Scientist: The target is TolA, a cell envelope integrity protein from Salmonella enterica. The site is a helix face and a nearby loop.

Target sequence: MMMAGLKIFRLMPFFLFLLAGSSSAAGDEANETDIINYTKVLKITIKNTGGSVFNAYKGKSCVLKMHIARDGSLLGFSTESGTPDLCNKLSDVMHNIKKLPAPPSDAIYDKFRDTHLSFTP

Starting minibinder, 69 residues: SEEEDEKLMKKVLKKVIEENGLDLDEETEKKIYDKSLSLYRLMKKEYGLNLNEEDAKDVVIEEAEIVLN

This is the structural model for those sequences.
Amino acid sequence: MMMAGLKIFRLMPFFLFLLAGSSSAAGDEANETDIINYTKVLKITIKNTGGSVFNAYKGKSCVLKMHIARDGSLLGFSTESGTPDLCNKLSDVMHNIKKLPAPPSDAIYDKFRDTHLSFTP
Amino acid sequence: SEEEDEKLMKKVLKKVIEENGLDLDEETEKKIYDKSLSLYRLMKKEYGLNLNEEDAKDVVIEEAEIVLN
Repeated sequence: MMMAGLKIFRLMPFFLFLLAGSSSAAGDEANETDIINYTKVLKITIKNTGGSVFNAYKGKSCVLKMHIARDGSLLGFSTESGTPDLCNKLSDVMHNIKKLPAPPSDAIYDKFRDTHLSFTP
Repeated sequence: SEEEDEKLMKKVLKKVIEENGLDLDEETEKKIYDKSLSLYRLMKKEYGLNLNEEDAKDVVIEEAEIVLN
């Protein structure tokens, strides 16, 4: 009985490894650590630029909306809500900023190109 | 170098503690130090930033505020 008819098709080994915690966080998505770190970097840069200007506003907050280019250029900003005096000072400081640290990846850029930052000095 | 980063971070942390009148236990101070050093190195290495001593103080202040809140 000649039933050994293994017709030869290329059998590609099926290497399907599903990693827990890699659920659709494919390489194009920003990870949480990078989001947290870039947020800190932005906050530190703004605080440093303002220096002592913010000292009177500890415990206050202002929501800052920003438009950032891929190279870190500040394309626009506005203060949306918060303590009025702090928001005015923050706006003055932001006018002195031409460029922020560039997003470290395209994924971070996509996340932060139009972003809201709760600024707390 | 890694050793220079550590020396600067220790110096700056001491300054921040003194300038703000902080009274930290050893465990809290070490936590702030470790987080600050990690962020400082990330800013230099991954962001290519040229950080002066004032920038290093702002890094310490940011991490201290997070740890102490």

Colleague: All structures and outcomes here are computed, not measured. The site spans target Asn37 to Asn48, plus loop residues Pro101, Ala102 and Pro104. Every swap is in the binder, and each design is compared with its parent, the best so far.

Scientist: What happens to binding with p.Leu42Gln?

Colleague: Predicted binding drops sharply. Leu42, on the binder's second helix, rests against target Asn37, and with glutamine no reliable complex emerges. A polar amide may be a poor substitute for that nonpolar packing.

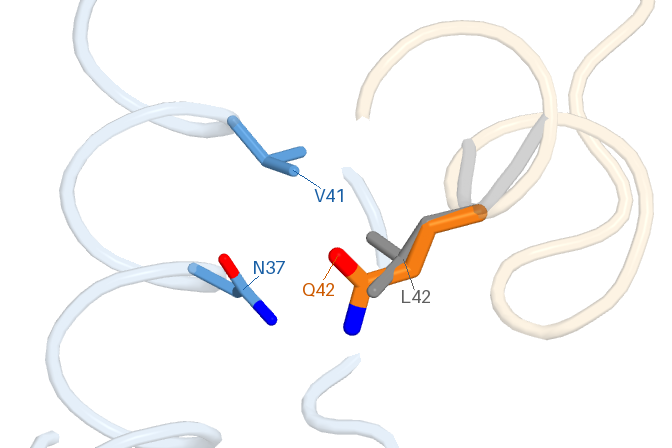
The p.Leu42Gln swap on the parent's pose, with the old side chain gray, the new one orange, and target Asn37 and Val41 blue. Only one of the repeated predictions is pictured each time, with dashes for its possible hydrogen bonds; the text goes by what most predictions agree on, which may be fewer bonds.

Scientist: Is p.Met43Asn/p.Tyr47Gly/p.Ile61Pro/p.Glu65Gly worth synthesizing for tighter binding?

Colleague: No, it's expected to bind far worse, with no convincing placement. Binder Met43 normally covers target Val41 and Ile44, while binder Tyr47 meets target Tyr38, Val41 and Pro104. Losing that bulk could hurt, as could proline inside the third helix.

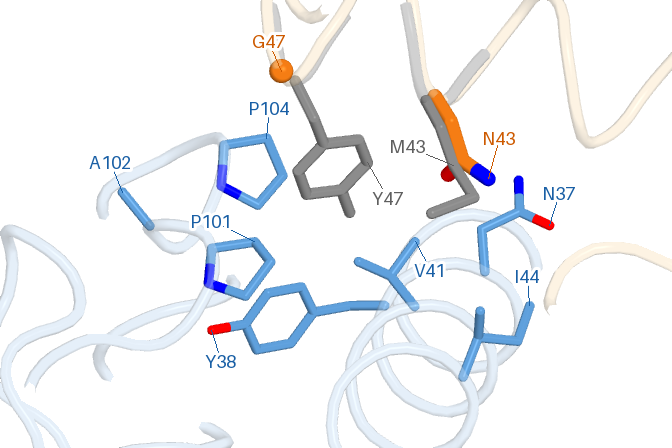
The p.Met43Asn/p.Tyr47Gly swaps overlaid near target Tyr38, Val41, Ile44 and Pro104.

Scientist: What's the outcome of p.Met43Gln/p.Leu49Ile/p.Ile61Val/p.Ile66Val?

Colleague: A large predicted reduction, and the docking is uncertain. Glutamine brings polarity to the target's hydrophobic Val41 and Ile44, and isoleucine reshapes the binder loop's contact with target Pro101. No single swap can be blamed.

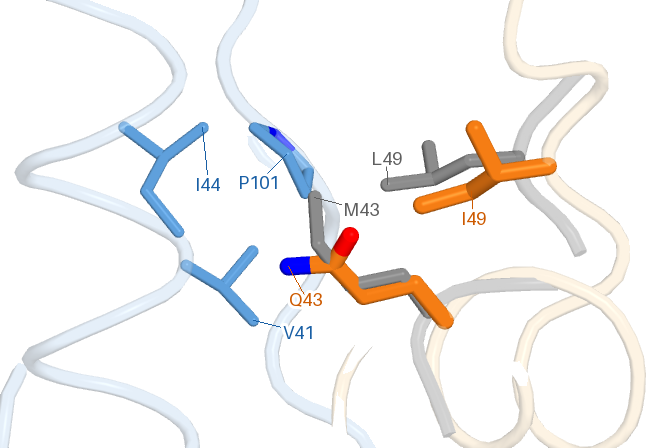
The p.Met43Gln/p.Leu49Ile swaps overlaid near target Val41, Ile44 and Pro101.

Scientist: Would p.Leu42Arg/p.Leu49Lys/p.Glu62Gln/p.Glu63Leu be a stronger or weaker candidate?

Colleague: Much weaker, the prediction suggests, with no settled binding mode. Leucine can't keep binder Glu63's salt bridge to target Lys40, and both replaced leucines become positively charged, which probably suits this lysine-rich site poorly.

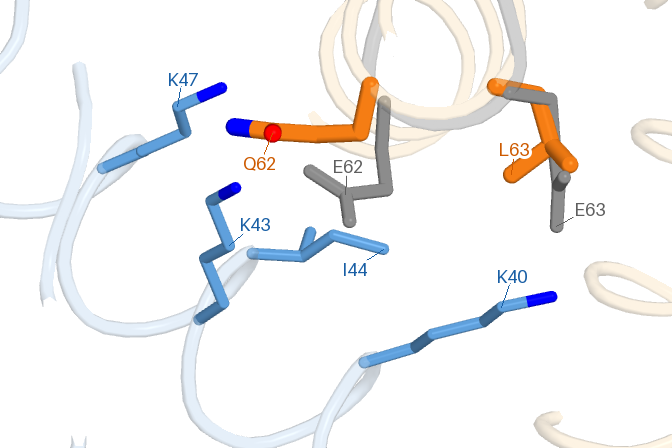
The p.Glu62Gln/p.Glu63Leu swaps overlaid near target Lys40, Lys43 and Lys47.

Scientist: Summarise the consequence of p.Leu39Arg/p.Leu49Phe/p.Asp55Thr/p.Asp58Ala.

Colleague: Greatly reduced predicted binding, without a trustworthy structure. In the parent, Leu39 lies against target Lys40 and Asp55 hydrogen-bonds to target Asn48. Arginine might repel that lysine, though the other swaps may contribute.

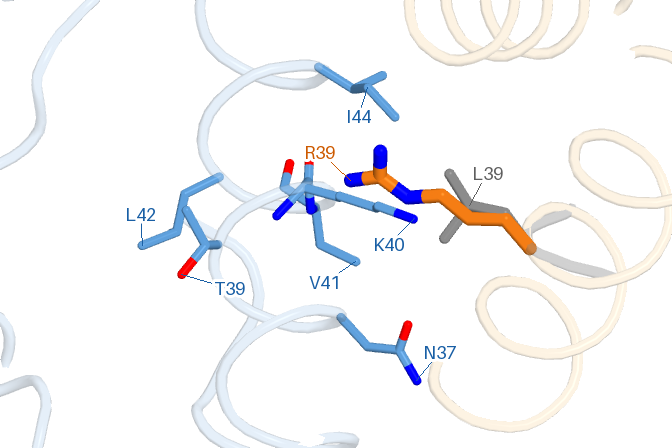
The p.Leu39Arg swap overlaid near target Asn37, Lys40 and Val41.

Scientist: If we make p.Leu39Gln/p.Leu42Asn/p.Leu49Phe/p.Glu54Thr, do we lose affinity?

Colleague: Yes, predicted affinity falls steeply, and the binder can't be placed reliably. Its leucines facing target Lys40 and Asn37 both become amides, plausibly eroding the second helix's nonpolar face.

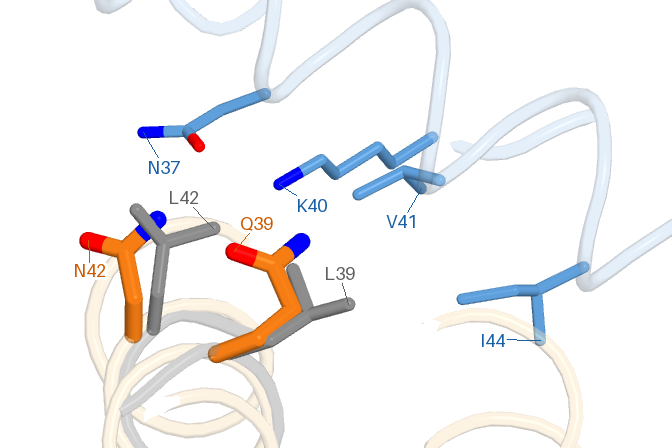
The p.Leu39Gln/p.Leu42Asn swaps overlaid near target Asn37 and Lys40.

Scientist: Suppose I introduce p.Glu46Lys/p.Asn52Asp/p.Glu63Asp/p.Ile66Pro. What happens?

Colleague: Predicted binding stays about level, so the parent stands. Binder Asp63 keeps the salt bridge to target Lys40, while Pro66 loses a faint contact there. Binder Lys46 reaches target Pro104, and binder Asp58 settles against target Ile44. Proline may be tolerated because it's near the chain's end.

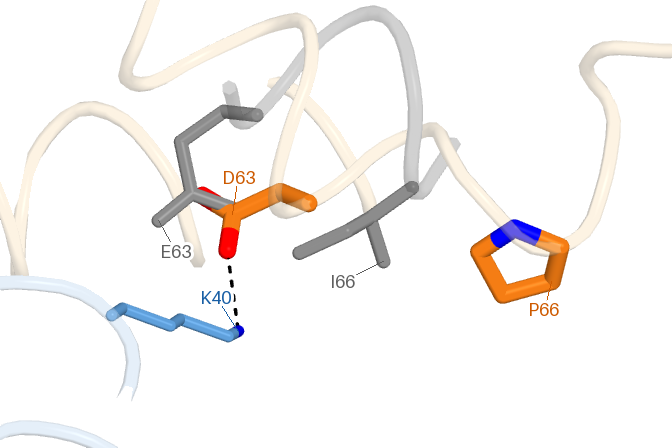
The p.Glu63Asp/p.Ile66Pro swaps beside target Lys40.

Scientist: Is p.Met43Ile worth making for a tighter binder?

Colleague: No, it's predicted to bind far worse, with no dependable fit. Isoleucine is still hydrophobic, so shape probably matters: methionine's flexible, unbranched chain may fit against target Val41 and Ile44 where a branched one can't.

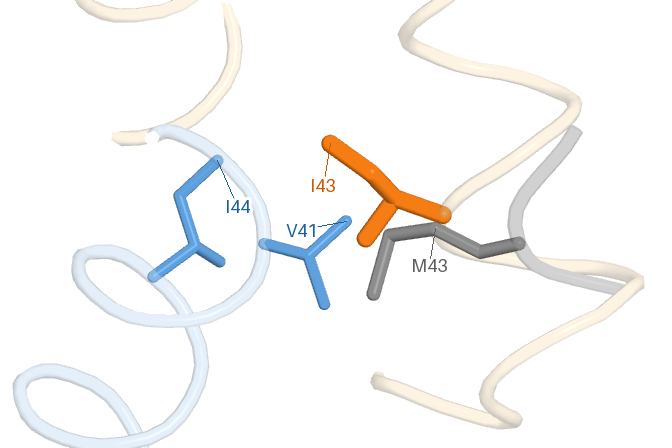
The p.Met43Ile swap beside target Val41 and Ile44.

Scientist: What comes of p.Glu54Tyr/p.Asp55Phe/p.Asp58Trp/p.Glu63Ile?

Colleague: A large reduction in modelled binding, leaving the arrangement unresolved. The swaps remove the groups bonding to target Asn48 and Lys40. Crowding by aromatic rings and lost negative charge are both possible causes.

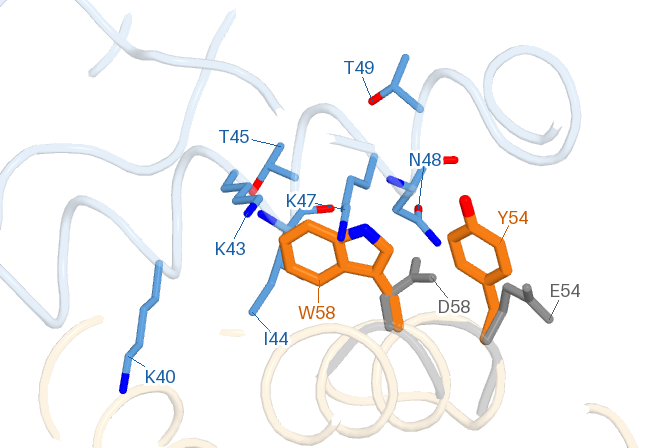
The p.Glu54Tyr/p.Asp58Trp swaps overlaid near target Ile44, Lys47 and Asn48.

Scientist: Stronger or weaker with p.Leu39Trp/p.Tyr47Phe/p.Val59Phe/p.Ile66Trp?

Colleague: Far weaker, by prediction, and no credible complex appears. Binder Leu39 and Val59 already touch target Lys40 and Ile44 respectively, so large rings may not fit. The effect of removing the tyrosine's hydroxyl can't be separated out.

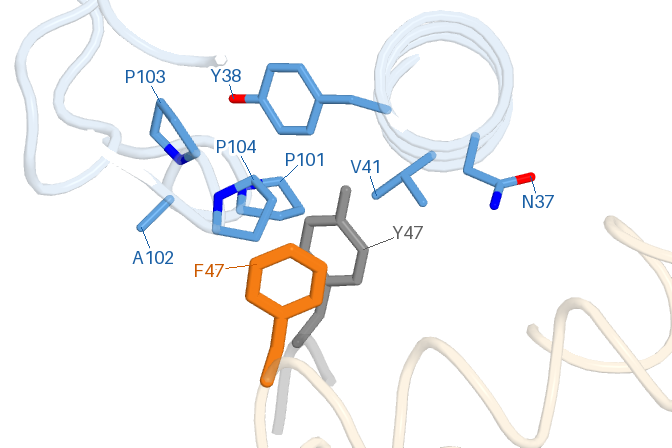
The p.Tyr47Phe swap overlaid near target Tyr38, Val41 and Pro104.

Scientist: Sum up p.Asp55Met for me.

Colleague: Greatly enhanced predicted binding, and this design becomes the parent. On the binder's third helix, aspartate's hydrogen bond to target Asn48 gives way to methionine packing against the same residue. Methionine probably covers that surface without the cost of stripping water from a charge.

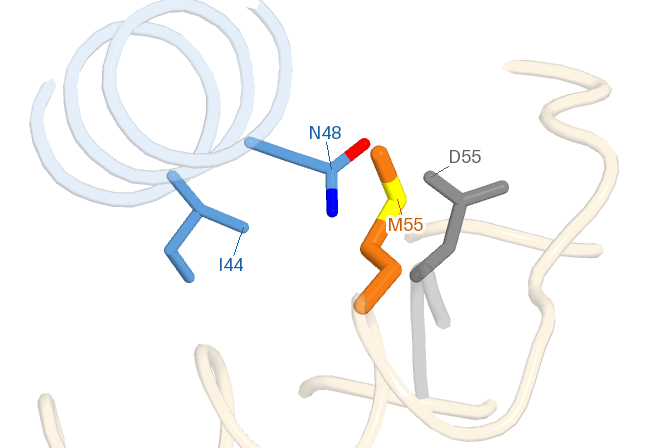
The p.Asp55Met swap beside target Ile44 and Asn48.

Scientist: Does p.Tyr47Ile cost us affinity?

Colleague: Yes, computed affinity falls a long way. In this parent, Tyr47 spans target Tyr38, Val41, Pro101 and Pro104, whereas isoleucine keeps only Pro101. It seems too short to bridge the target's helix and loop.

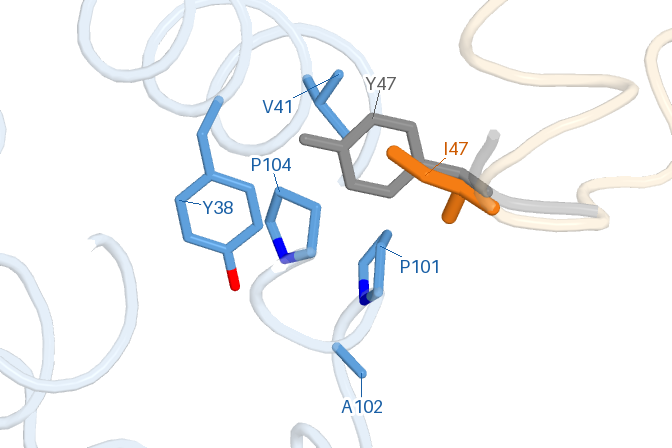
The p.Tyr47Ile swap beside target Tyr38, Val41, Pro101 and Pro104.

Scientist: What does binding do with p.Met9Ile/p.Lys35Met/p.Leu42Ile/p.Ile66Asp?

Colleague: It's predicted to increase, and all these swaps join the parent. Binder Asp66 turns plain packing against target Lys40 into a salt bridge, and binder Met35 grazes that lysine. Binder Ile42 only brushes target Asn37, which binder Leu39 now leans on, while Ile9 stays off the interface. The salt bridge may help, but it isn't isolated.

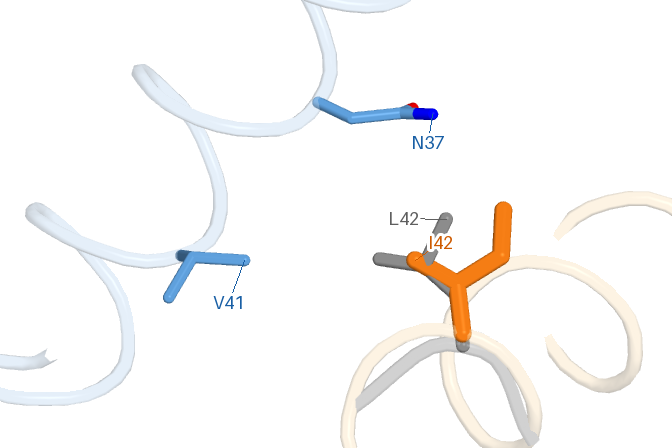
The p.Leu42Ile swap beside target Asn37 and Val41.

Scientist: Would p.Leu8Ile/p.Ile9Met/p.Met55Asp/p.Asp66Arg merit synthesis?

Colleague: No, expect far worse binding. Binder Met55's packing across target Ile44, Thr45 and Asn48 shrinks to a hydrogen bond with Asn48, and Arg66 puts positive charge beside target Lys40. Both probably hurt, despite a new salt bridge from binder Glu62 to target Lys43.

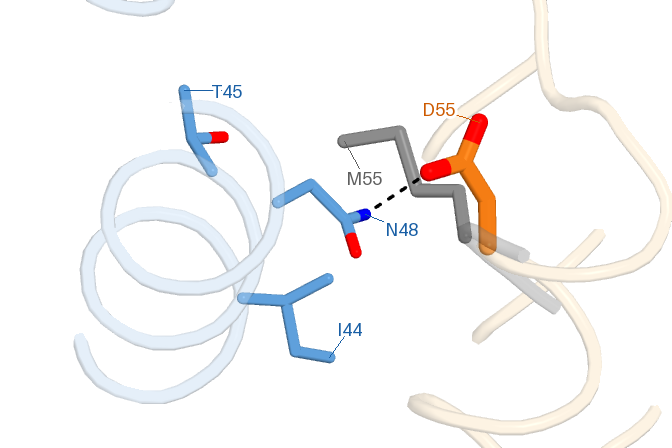
The p.Met55Asp swap beside target Ile44, Thr45 and Asn48.

Scientist: On the current parent, is p.Tyr47Ile stronger or weaker?

Colleague: Much weaker in the prediction. Again isoleucine holds only target Pro101, and now the binder shifts and its Leu49 loses that proline. The ring may help position the neighbouring binder loop.

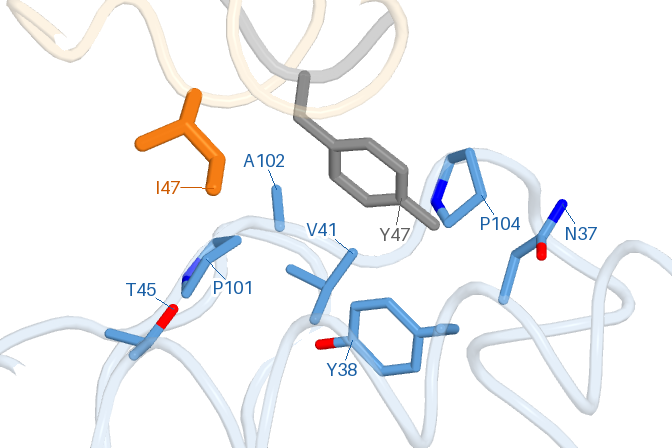
The p.Tyr47Ile swap amid target Tyr38, Val41, Pro101 and Pro104.

Scientist: What's the consequence of p.Glu46Lys alone?

Colleague: Essentially unaltered predicted binding, so it isn't kept. The glutamate has no lasting target contact, while lysine forms a salt bridge with target Asp34 and touches Pro104. The contacts don't explain why nothing is gained.

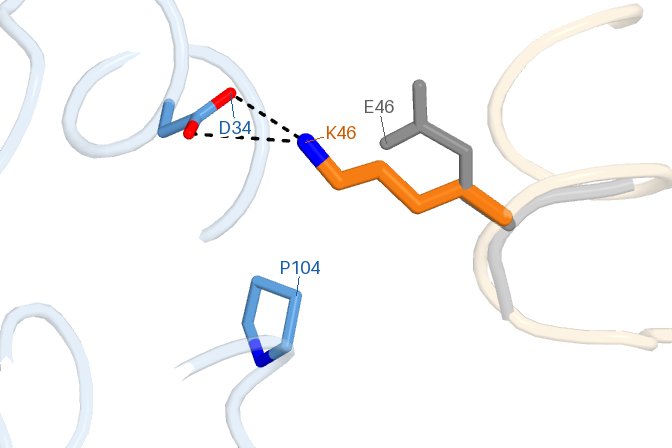
The p.Glu46Lys swap beside target Asp34 and Pro104.

Scientist: Do we lose affinity with p.Asp58Asn?

Colleague: No, predicted affinity roughly holds, and the parent stays. Binder Asp58 rests on target Lys47, whereas asparagine only skims Ile44, Lys47 and Asn48. This particular charge seems dispensable.

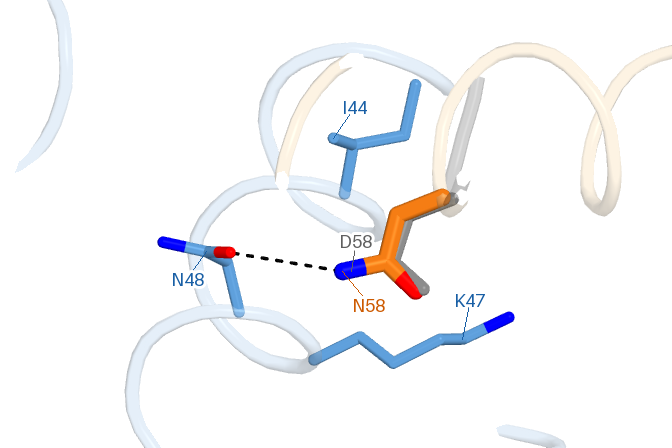
The p.Asp58Asn swap beside target Ile44, Lys47 and Asn48.

Scientist: What happens with p.Glu6Trp/p.Met43Tyr/p.Asn52Thr/p.Asp66Lys?

Colleague: Predicted binding decreases sharply, with no clear bound arrangement. Tyrosine may be too bulky against target Val41 and Ile44, and binder Lys66 would replace the salt bridge to target Lys40 with a like charge.

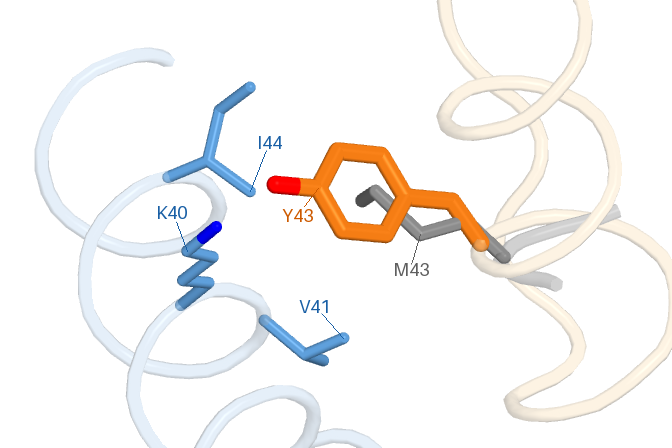
The p.Met43Tyr swap beside target Lys40, Val41 and Ile44.

Scientist: Which design is best overall?

Colleague: The one carrying p.Met9Ile/p.Lys35Met/p.Leu42Ile/p.Asp55Met/p.Ile66Asp. It's predicted to bind far better than the start, with a confidently modelled interface.

Its sequence: SEEEDEKLIKKVLKKVIEENGLDLDEETEKKIYDMSLSLYRIMKKEYGLNLNEEMAKDVVIEEAEDVLN

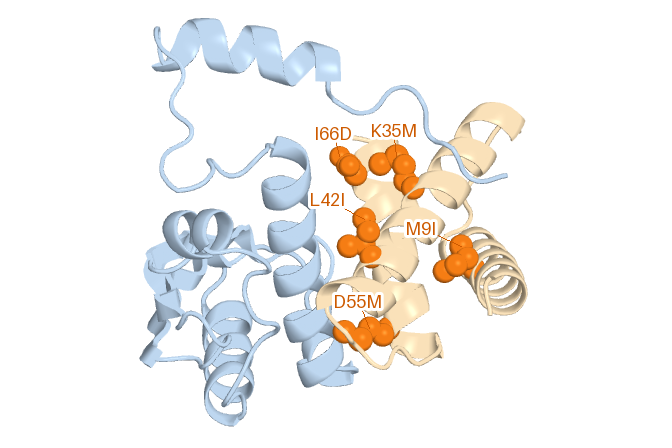
The whole final complex, with the target pale blue, the binder pale orange, and side chains that differ from the start as orange spheres.

Scientist: So what does this target want from a binder?

Colleague: The predictions favor a well-fitted hydrophobic centre with acidic residues alongside. Binder Met43 covers target Val41 and Ile44, binder Tyr47 links the target's helix to its proline loop, and binder Met55 lies across target Ile44, Thr45 and Asn48. Single swaps support these choices: flexible methionines at 43 and 55, and a large aromatic side chain at 47.

Binder Leu39, Leu49 and Val59 add nonpolar packing, and position 42 accommodates leucine or isoleucine. Binder Glu62, Glu63 and Asp66 gather around target Lys40, the latter two in salt bridges, though their value is inferred from combined swaps.

The predictions argue against branching at 43, shrinking 47 to isoleucine, glutamine at 42 and aspartate at 55. Less directly, they discourage positive charge near target Lys40 and adding several bulky rings at once.